The target was a DUF6465 family protein from Clostridium, possibly a single domain of it. Its site lay mostly on strands, with a helical residue also contributing, and the binder was an antibody Fv.

Target sequence: MKSKICIQHDGKEVTSNQLLNMFREFWKQTGKKVKDVKNVNLYFVPSQNKCYWIASTFKGEEKGEFEV

Starting Fv: VH: QVQLVESGGGLVKPGGSLRLSCAASGFTFSDYKMTWIRQAPGQGLEWVSYINKDGDTTYYADSVKGRFTISRDNAKNSLFLQMNSLRVEDTAVYYCARVNDDNAMDVWGQGTTVTVSS VL: DIQMTQSPSSLSASVGDRVTITCRASQSVKIFLNWYQQKPGKAPKLLIYAASRLQSGVPSRFSGSGSGTDFTLTISSLQPEDFATYYCQQNYDTSSLTFGQGTRLEIK

Structure prediction before any mutation:
Amino acid sequence: MKSKICIQHDGKEVTSNQLLNMFREFWKQTGKKVKDVKNVNLYFVPSQNKCYWIASTFKGEEKGEFEV
Amino acid sequence: QVQLVESGGGLVKPGGSLRLSCAASGFTFSDYKMTWIRQAPGQGLEWVSYINKDGDTTYYADSVKGRFTISRDNAKNSLFLQMNSLRVEDTAVYYCARVNDDNAMDVWGQGTTVTVSS
Amino acid sequence: DIQMTQSPSSLSASVGDRVTITCRASQSVKIFLNWYQQKPGKAPKLLIYAASRLQSGVPSRFSGSGSGTDFTLTISSLQPEDFATYYCQQNYDTSSLTFGQGTRLEIK
């Protein structure tokens, strides 16, 4: 099954794939390679226009956020 | 059935040592980070120690640094806490808990009681 | 270390009441805050993770909110089985997974 999740809040719209792509770009901008990420959990908070994340890599675990 | 079972608690004099064990079953033990938490009689929860999935990163509460050592044997589905130089204030029920990828302690053991008394 | 302070330390309430428990962190933990329930003689049980996410199997009358330093656990309609001690716990700083001191909820 192929699927698309679209989240709408206060006239703003974002998809799960857009959030993942935003994480990938944020990660690359820190000088790190996306291939090093074993797992990422994204926690989108629409009222804050923020996505928090936990990323697991072979070097350990990192946490952060980006603006949506 | 996902389960954690602690053992190794008992009565020990100040300055003594104990080794706690936590046996895991019903899940892939090596996929989870692990913790020890303790609770003194009538008191709240106090985090004691943490170990990552591979066992190469450990953290300790300041109150136990240098005296306690957390370890794991993923082949035996077992977590351990070596407690040296025990003090009366180490008296507590000791719980092991697994930590999932959301960094939540989603499964706890039943606890094992450590009493440090002269 | 990030210190977690719960309020109130204890409270009495009746079945059906709406109950609110707060947790304050000494510095921002963003959304990385969990809530646990503990009944006498039992191990704690995870209720809420990531400030507001309900753990599987937990009744929907439990909810969590907040971010940064101020967090709230709410029980919308208190049931007899909800009388317990509740703990918040931050996991923002993985090197020091500190708990709040607990809030004891008693039947009136």

The site comprised strand residues N41, Y43, Y52, W53, I54, E61, K63, G64 and E65, plus helical Q48. Antibody residues carry H: or L: for the heavy or light chain and are numbered sequentially along each; target residues have no prefix. Each step made a swap in the parent sequence, the best design up to that point. All structures and binding effects here are computed estimates, still to be confirmed by experiment.

## Step 1: L:K30Q

L:K30Q, in CDR-L1, was predicted to bind better. The lysine had packed against Y52 and E65, forming a salt bridge with the latter. Glutamine gave up that bridge and lay against Y52 and G64, while L:F32 gained contact with Y43. A snugger fit may have outweighed the lost charge pair. The swap was kept.

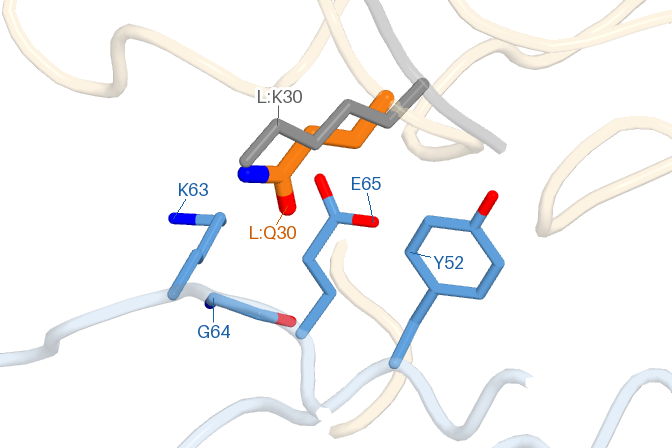
L:K30Q beside Y52, K63, G64 and E65, with the old side chain gray, the new one orange and target residues blue. Here and below, any dashes link polar atoms that lie close in one sampled model; the description keeps to bonds found in a majority of the models.

## Step 2: L:F32P

L:F32P ranked far worse and was dropped. This CDR-L1 phenylalanine had rested against Y43, I54 and K63, and the variant could not be placed reliably on the target. Proline probably could not cover the same surface, and may also have distorted the loop.

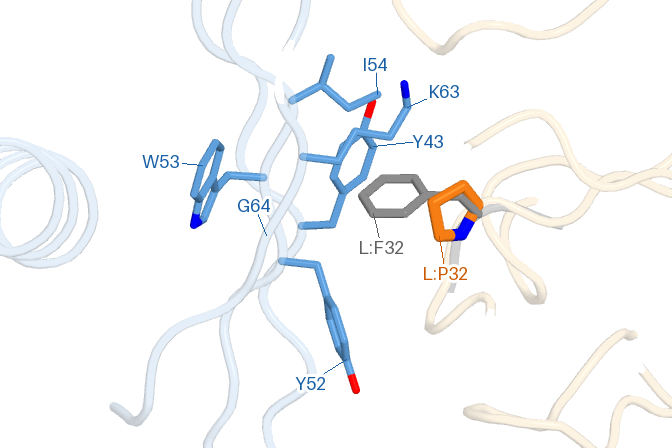
L:F32P overlaid on the parent's pose, with Y43, Y52, W53, I54, K63 and G64.

## Step 3: H:T57S

Predicted binding was essentially unchanged by H:T57S in CDR-H2. Neither threonine nor serine touched the target consistently, so the missing methyl group had little to affect. The parent sequence stood.

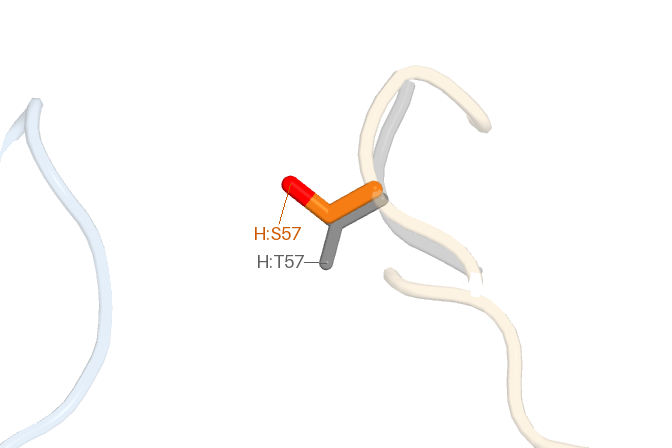
H:T57S, with no target residue near enough to draw.

## Step 4: L:F32M

L:F32M scored far below the parent sequence and was discarded. Phenylalanine's packing on Y43, I54 and K63 gave way to an uncertain binding mode. Methionine is hydrophobic but flexible, so this result and the proline one suggested a need for a broad, flat ring.

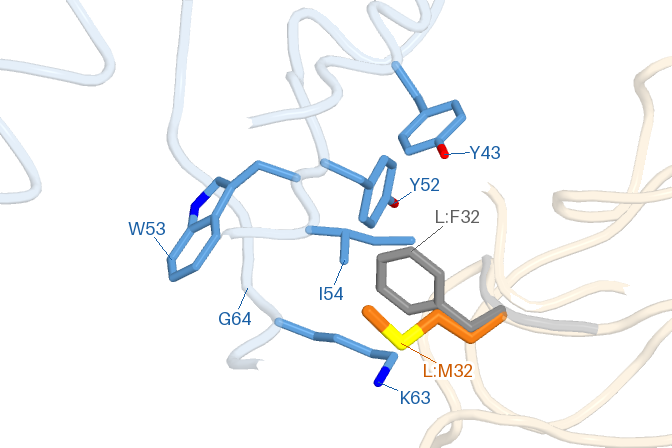
L:F32M overlaid on the parent's pose, with Y43, Y52, W53, I54, K63 and G64.

## Step 5: H:N103W

H:N103W, in CDR-H3, ranked about level with the parent sequence and was not adopted. Tryptophan preserved asparagine's hydrogen bond to E61 and added packing on I54, E61 and K63. Meanwhile, K63 traded a hydrogen bond with L:T94 for one with L:N91. The extra contact brought no clear predicted benefit.

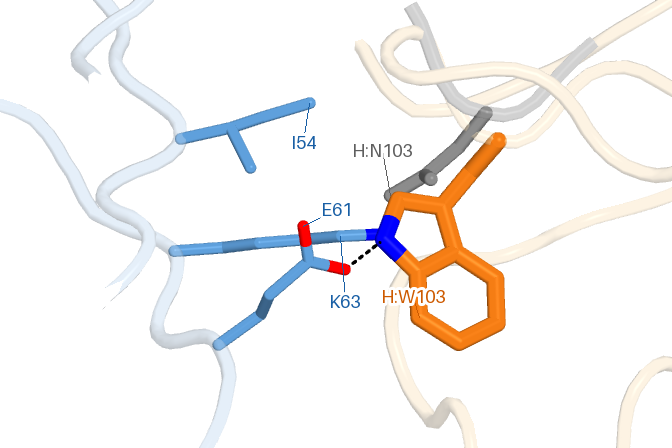
H:N103W beside I54, E61 and K63.

## Step 6: L:I31T

L:I31T was predicted to diminish binding sharply and was rejected. The CDR-L1 isoleucine had packed against Y43 and Y52; with threonine, no dependable pose emerged. A smaller, more polar side chain likely made a poor partner for those aromatic rings.

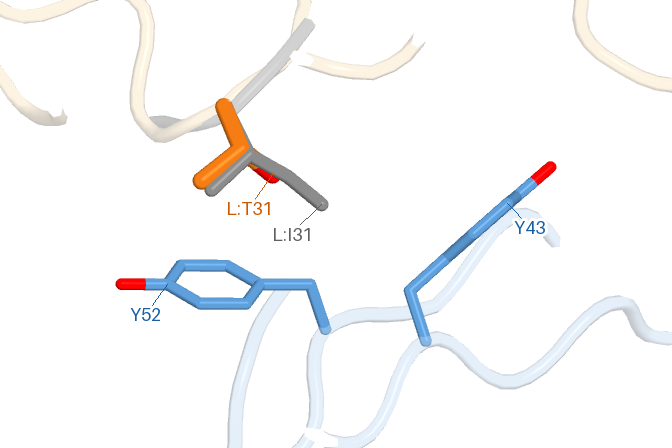
L:I31T overlaid on the parent's pose, with Y43 and Y52.

## Step 7: L:Y92F

With L:Y92F in CDR-L3, predicted binding stayed about the same. Both rings only grazed K63, although L:Q30 picked up packing on E65. The tyrosine hydroxyl appeared dispensable, but the swap was not retained.

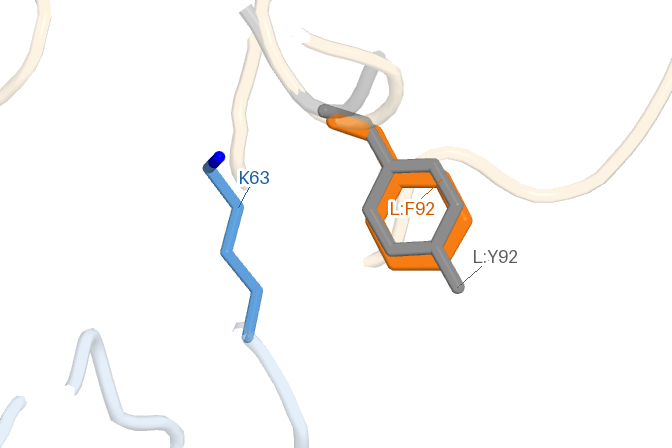
L:Y92F beside K63.

## Step 8: L:A50V

L:A50V, in CDR-L2, scored above the parent sequence and was carried forward. Valine packed on Y43, as alanine had. No new partner appeared, but its additional methyl groups plausibly filled the space against the ring more completely.

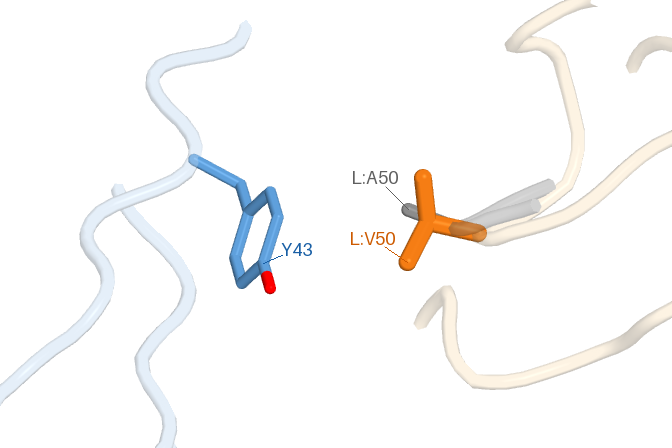
L:A50V beside Y43.

## Step 9: H:D101N

H:D101N made little difference to predicted binding, so aspartate stayed. Both residues at this CDR-H3 position hydrogen-bonded to N41 through a backbone interaction, which probably explained why the side-chain charge mattered so little.

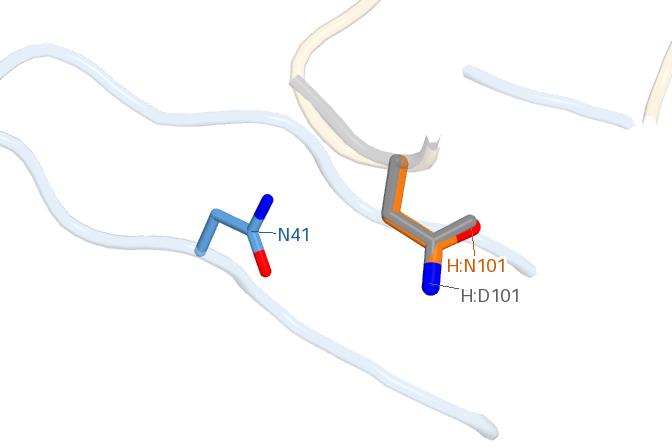
H:D101N beside N41.

## Step 10: H:D102V

H:D102V was predicted to bind much worse and was set aside. The CDR-H3 aspartate had hydrogen-bonded to Y43, whereas the valine variant had no trustworthy placement. Valine's side chain cannot accept a hydrogen bond, suggesting that this polar link helped anchor the loop.

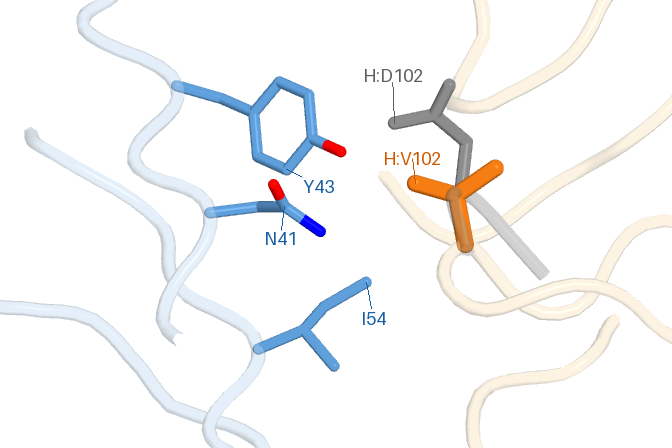
H:D102V with N41, Y43 and I54.

## Step 11: L:N91D

Predicted binding was improved by L:N91D in CDR-L3. Aspartate retained the backbone hydrogen bond to K63 that asparagine had been making, and added a salt bridge to it. K63 also gained a hydrogen bond with H:N103 and lost one with L:T94. Complementing the lysine's charge without adding bulk was the likely advantage, and the swap joined the parent sequence.

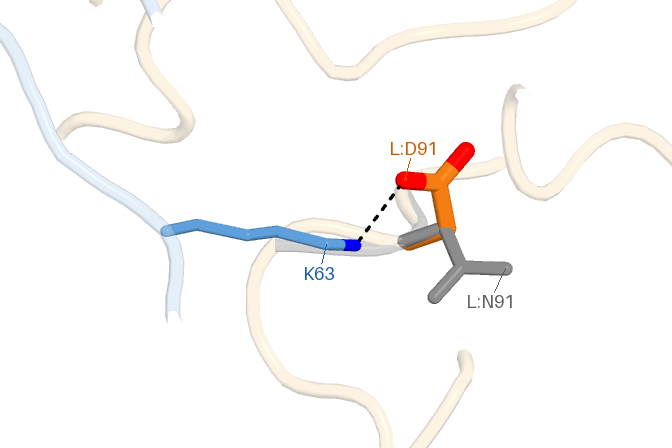
L:N91D beside K63.

## Step 12: L:Y92R

L:Y92R scored on a par with the parent sequence and was not kept. Arginine packed on K63, which tyrosine had only brushed, and L:Q30 gained a hydrogen bond to E65. Placing a positive charge near the lysine may have offset those gains.

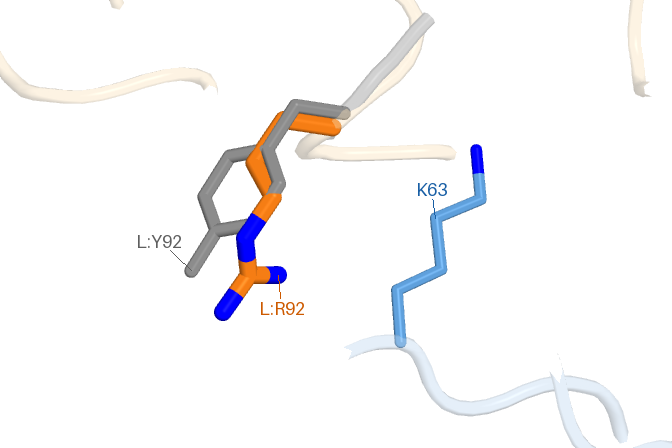
L:Y92R beside K63.

## Step 13: L:Q30K

L:Q30K, which restored the starting residue, ranked worse. Glutamine had by then been packing on Y52, G64 and E65. Lysine recovered the salt bridge to E65 but packed only on Y52. As in step 1, close fit seemed to count for more than the charge pair, and glutamine remained.

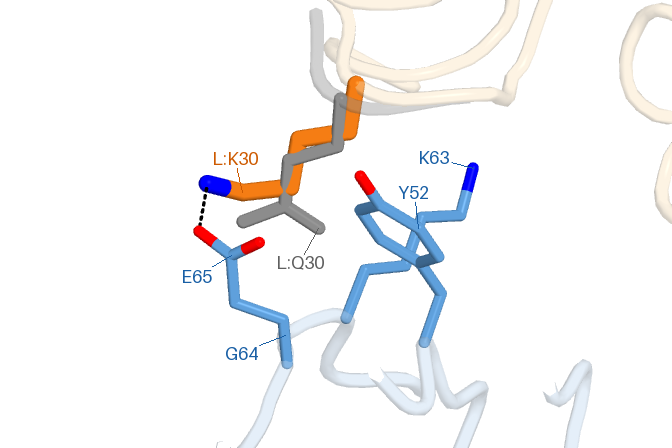
L:Q30K beside Y52, K63, G64 and E65.

## Step 14: L:I31Y

L:I31Y greatly reduced predicted binding and was dropped. Isoleucine's packing on Y43 and Y52 was replaced by a complex that could not be modelled with confidence. Tyrosine may have been too bulky; taken with threonine, it pointed to a space suited to a medium-sized aliphatic side chain.

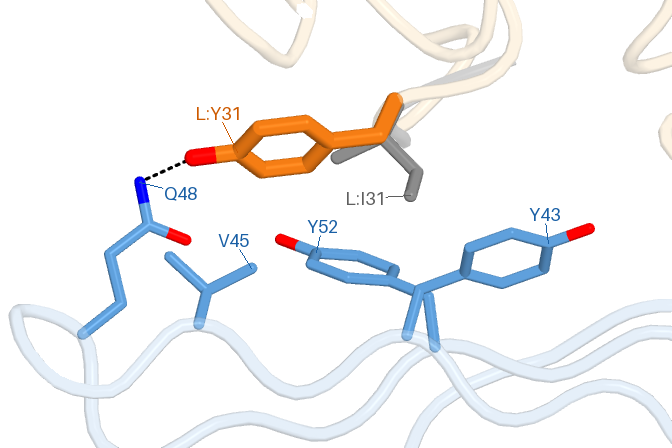
L:I31Y overlaid on the parent's pose, with Y43, V45, Q48 and Y52.

## Step 15: H:T57S

H:T57S, now made in the updated parent sequence, ranked about even with it. Again, neither side chain held a lasting contact with the target, and threonine was left in place.

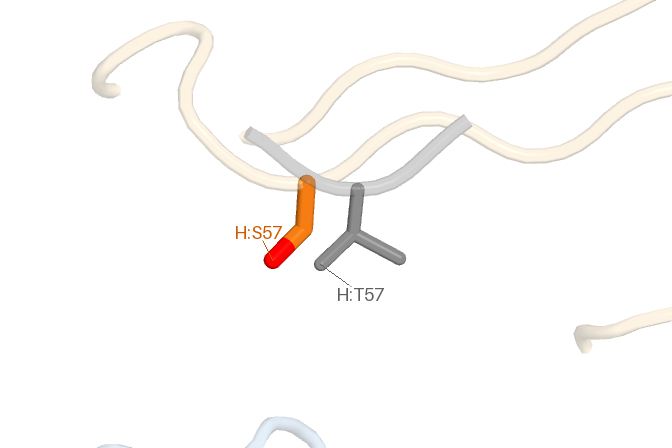
H:T57S, with no target residue within drawing range.

## Step 16: L:R53L

L:R53L, in CDR-L2, was predicted to boost binding and was adopted. Arginine had made no consistent target contact, while leucine lightly touched Y43 and L:Q30 gained a hydrogen bond to E65. These small changes did not fully explain the result, though a nonpolar residue may have better suited the edge of the aromatic patch.

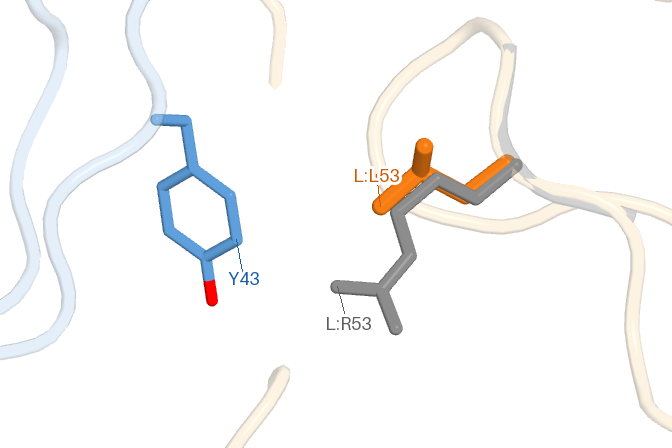
L:R53L beside Y43.

## The resulting design

The best design overall carried L:K30Q/L:A50V/L:N91D/L:R53L, with the heavy chain unaltered. It ranked far better than the starting Fv, and its interface was predicted with confidence.

Final Fv: VH: QVQLVESGGGLVKPGGSLRLSCAASGFTFSDYKMTWIRQAPGQGLEWVSYINKDGDTTYYADSVKGRFTISRDNAKNSLFLQMNSLRVEDTAVYYCARVNDDNAMDVWGQGTTVTVSS VL: DIQMTQSPSSLSASVGDRVTITCRASQSVQIFLNWYQQKPGKAPKLLIYVASLLQSGVPSRFSGSGSGTDFTLTISSLQPEDFATYYCQQDYDTSSLTFGQGTRLEIK

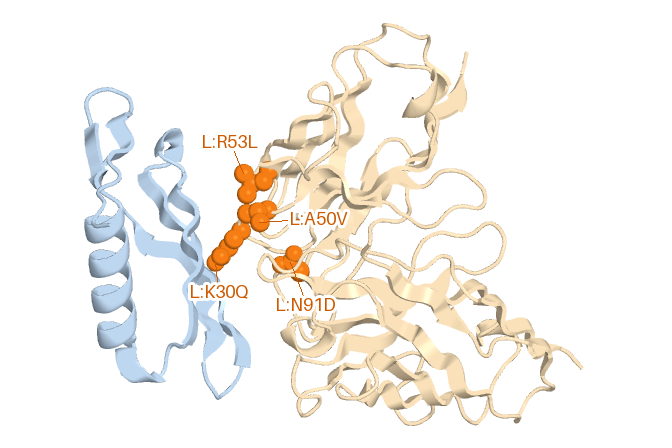
The whole final complex, with the target pale blue, the binder pale orange and side chains differing from the start as orange spheres.

## What the target wanted

The predictions favored closely fitted hydrophobic side chains over Y43, Y52 and I54: isoleucine at L:31, phenylalanine at L:32 and valine rather than alanine at L:50, with leucine nearby at L:53. Around that core, they favored aspartate at H:102 to hydrogen-bond with Y43, aspartate at L:91 to pair with K63, and glutamine at L:30 against Y52, G64 and E65.

H:K33 also formed a salt bridge with E61, and framework L:S67 a hydrogen bond with Q48, but neither was varied. H:101, linked to N41, and H:103, linked to E61 and K63, tolerated the swaps tried without a predicted gain, as did the more peripheral H:57 and L:92.

The predictions argued most strongly against removing the ring at L:32, putting a small polar or bulky aromatic residue at L:31, or making H:102 nonpolar. They also disfavored lysine at L:30, where a salt bridge came at the expense of packing.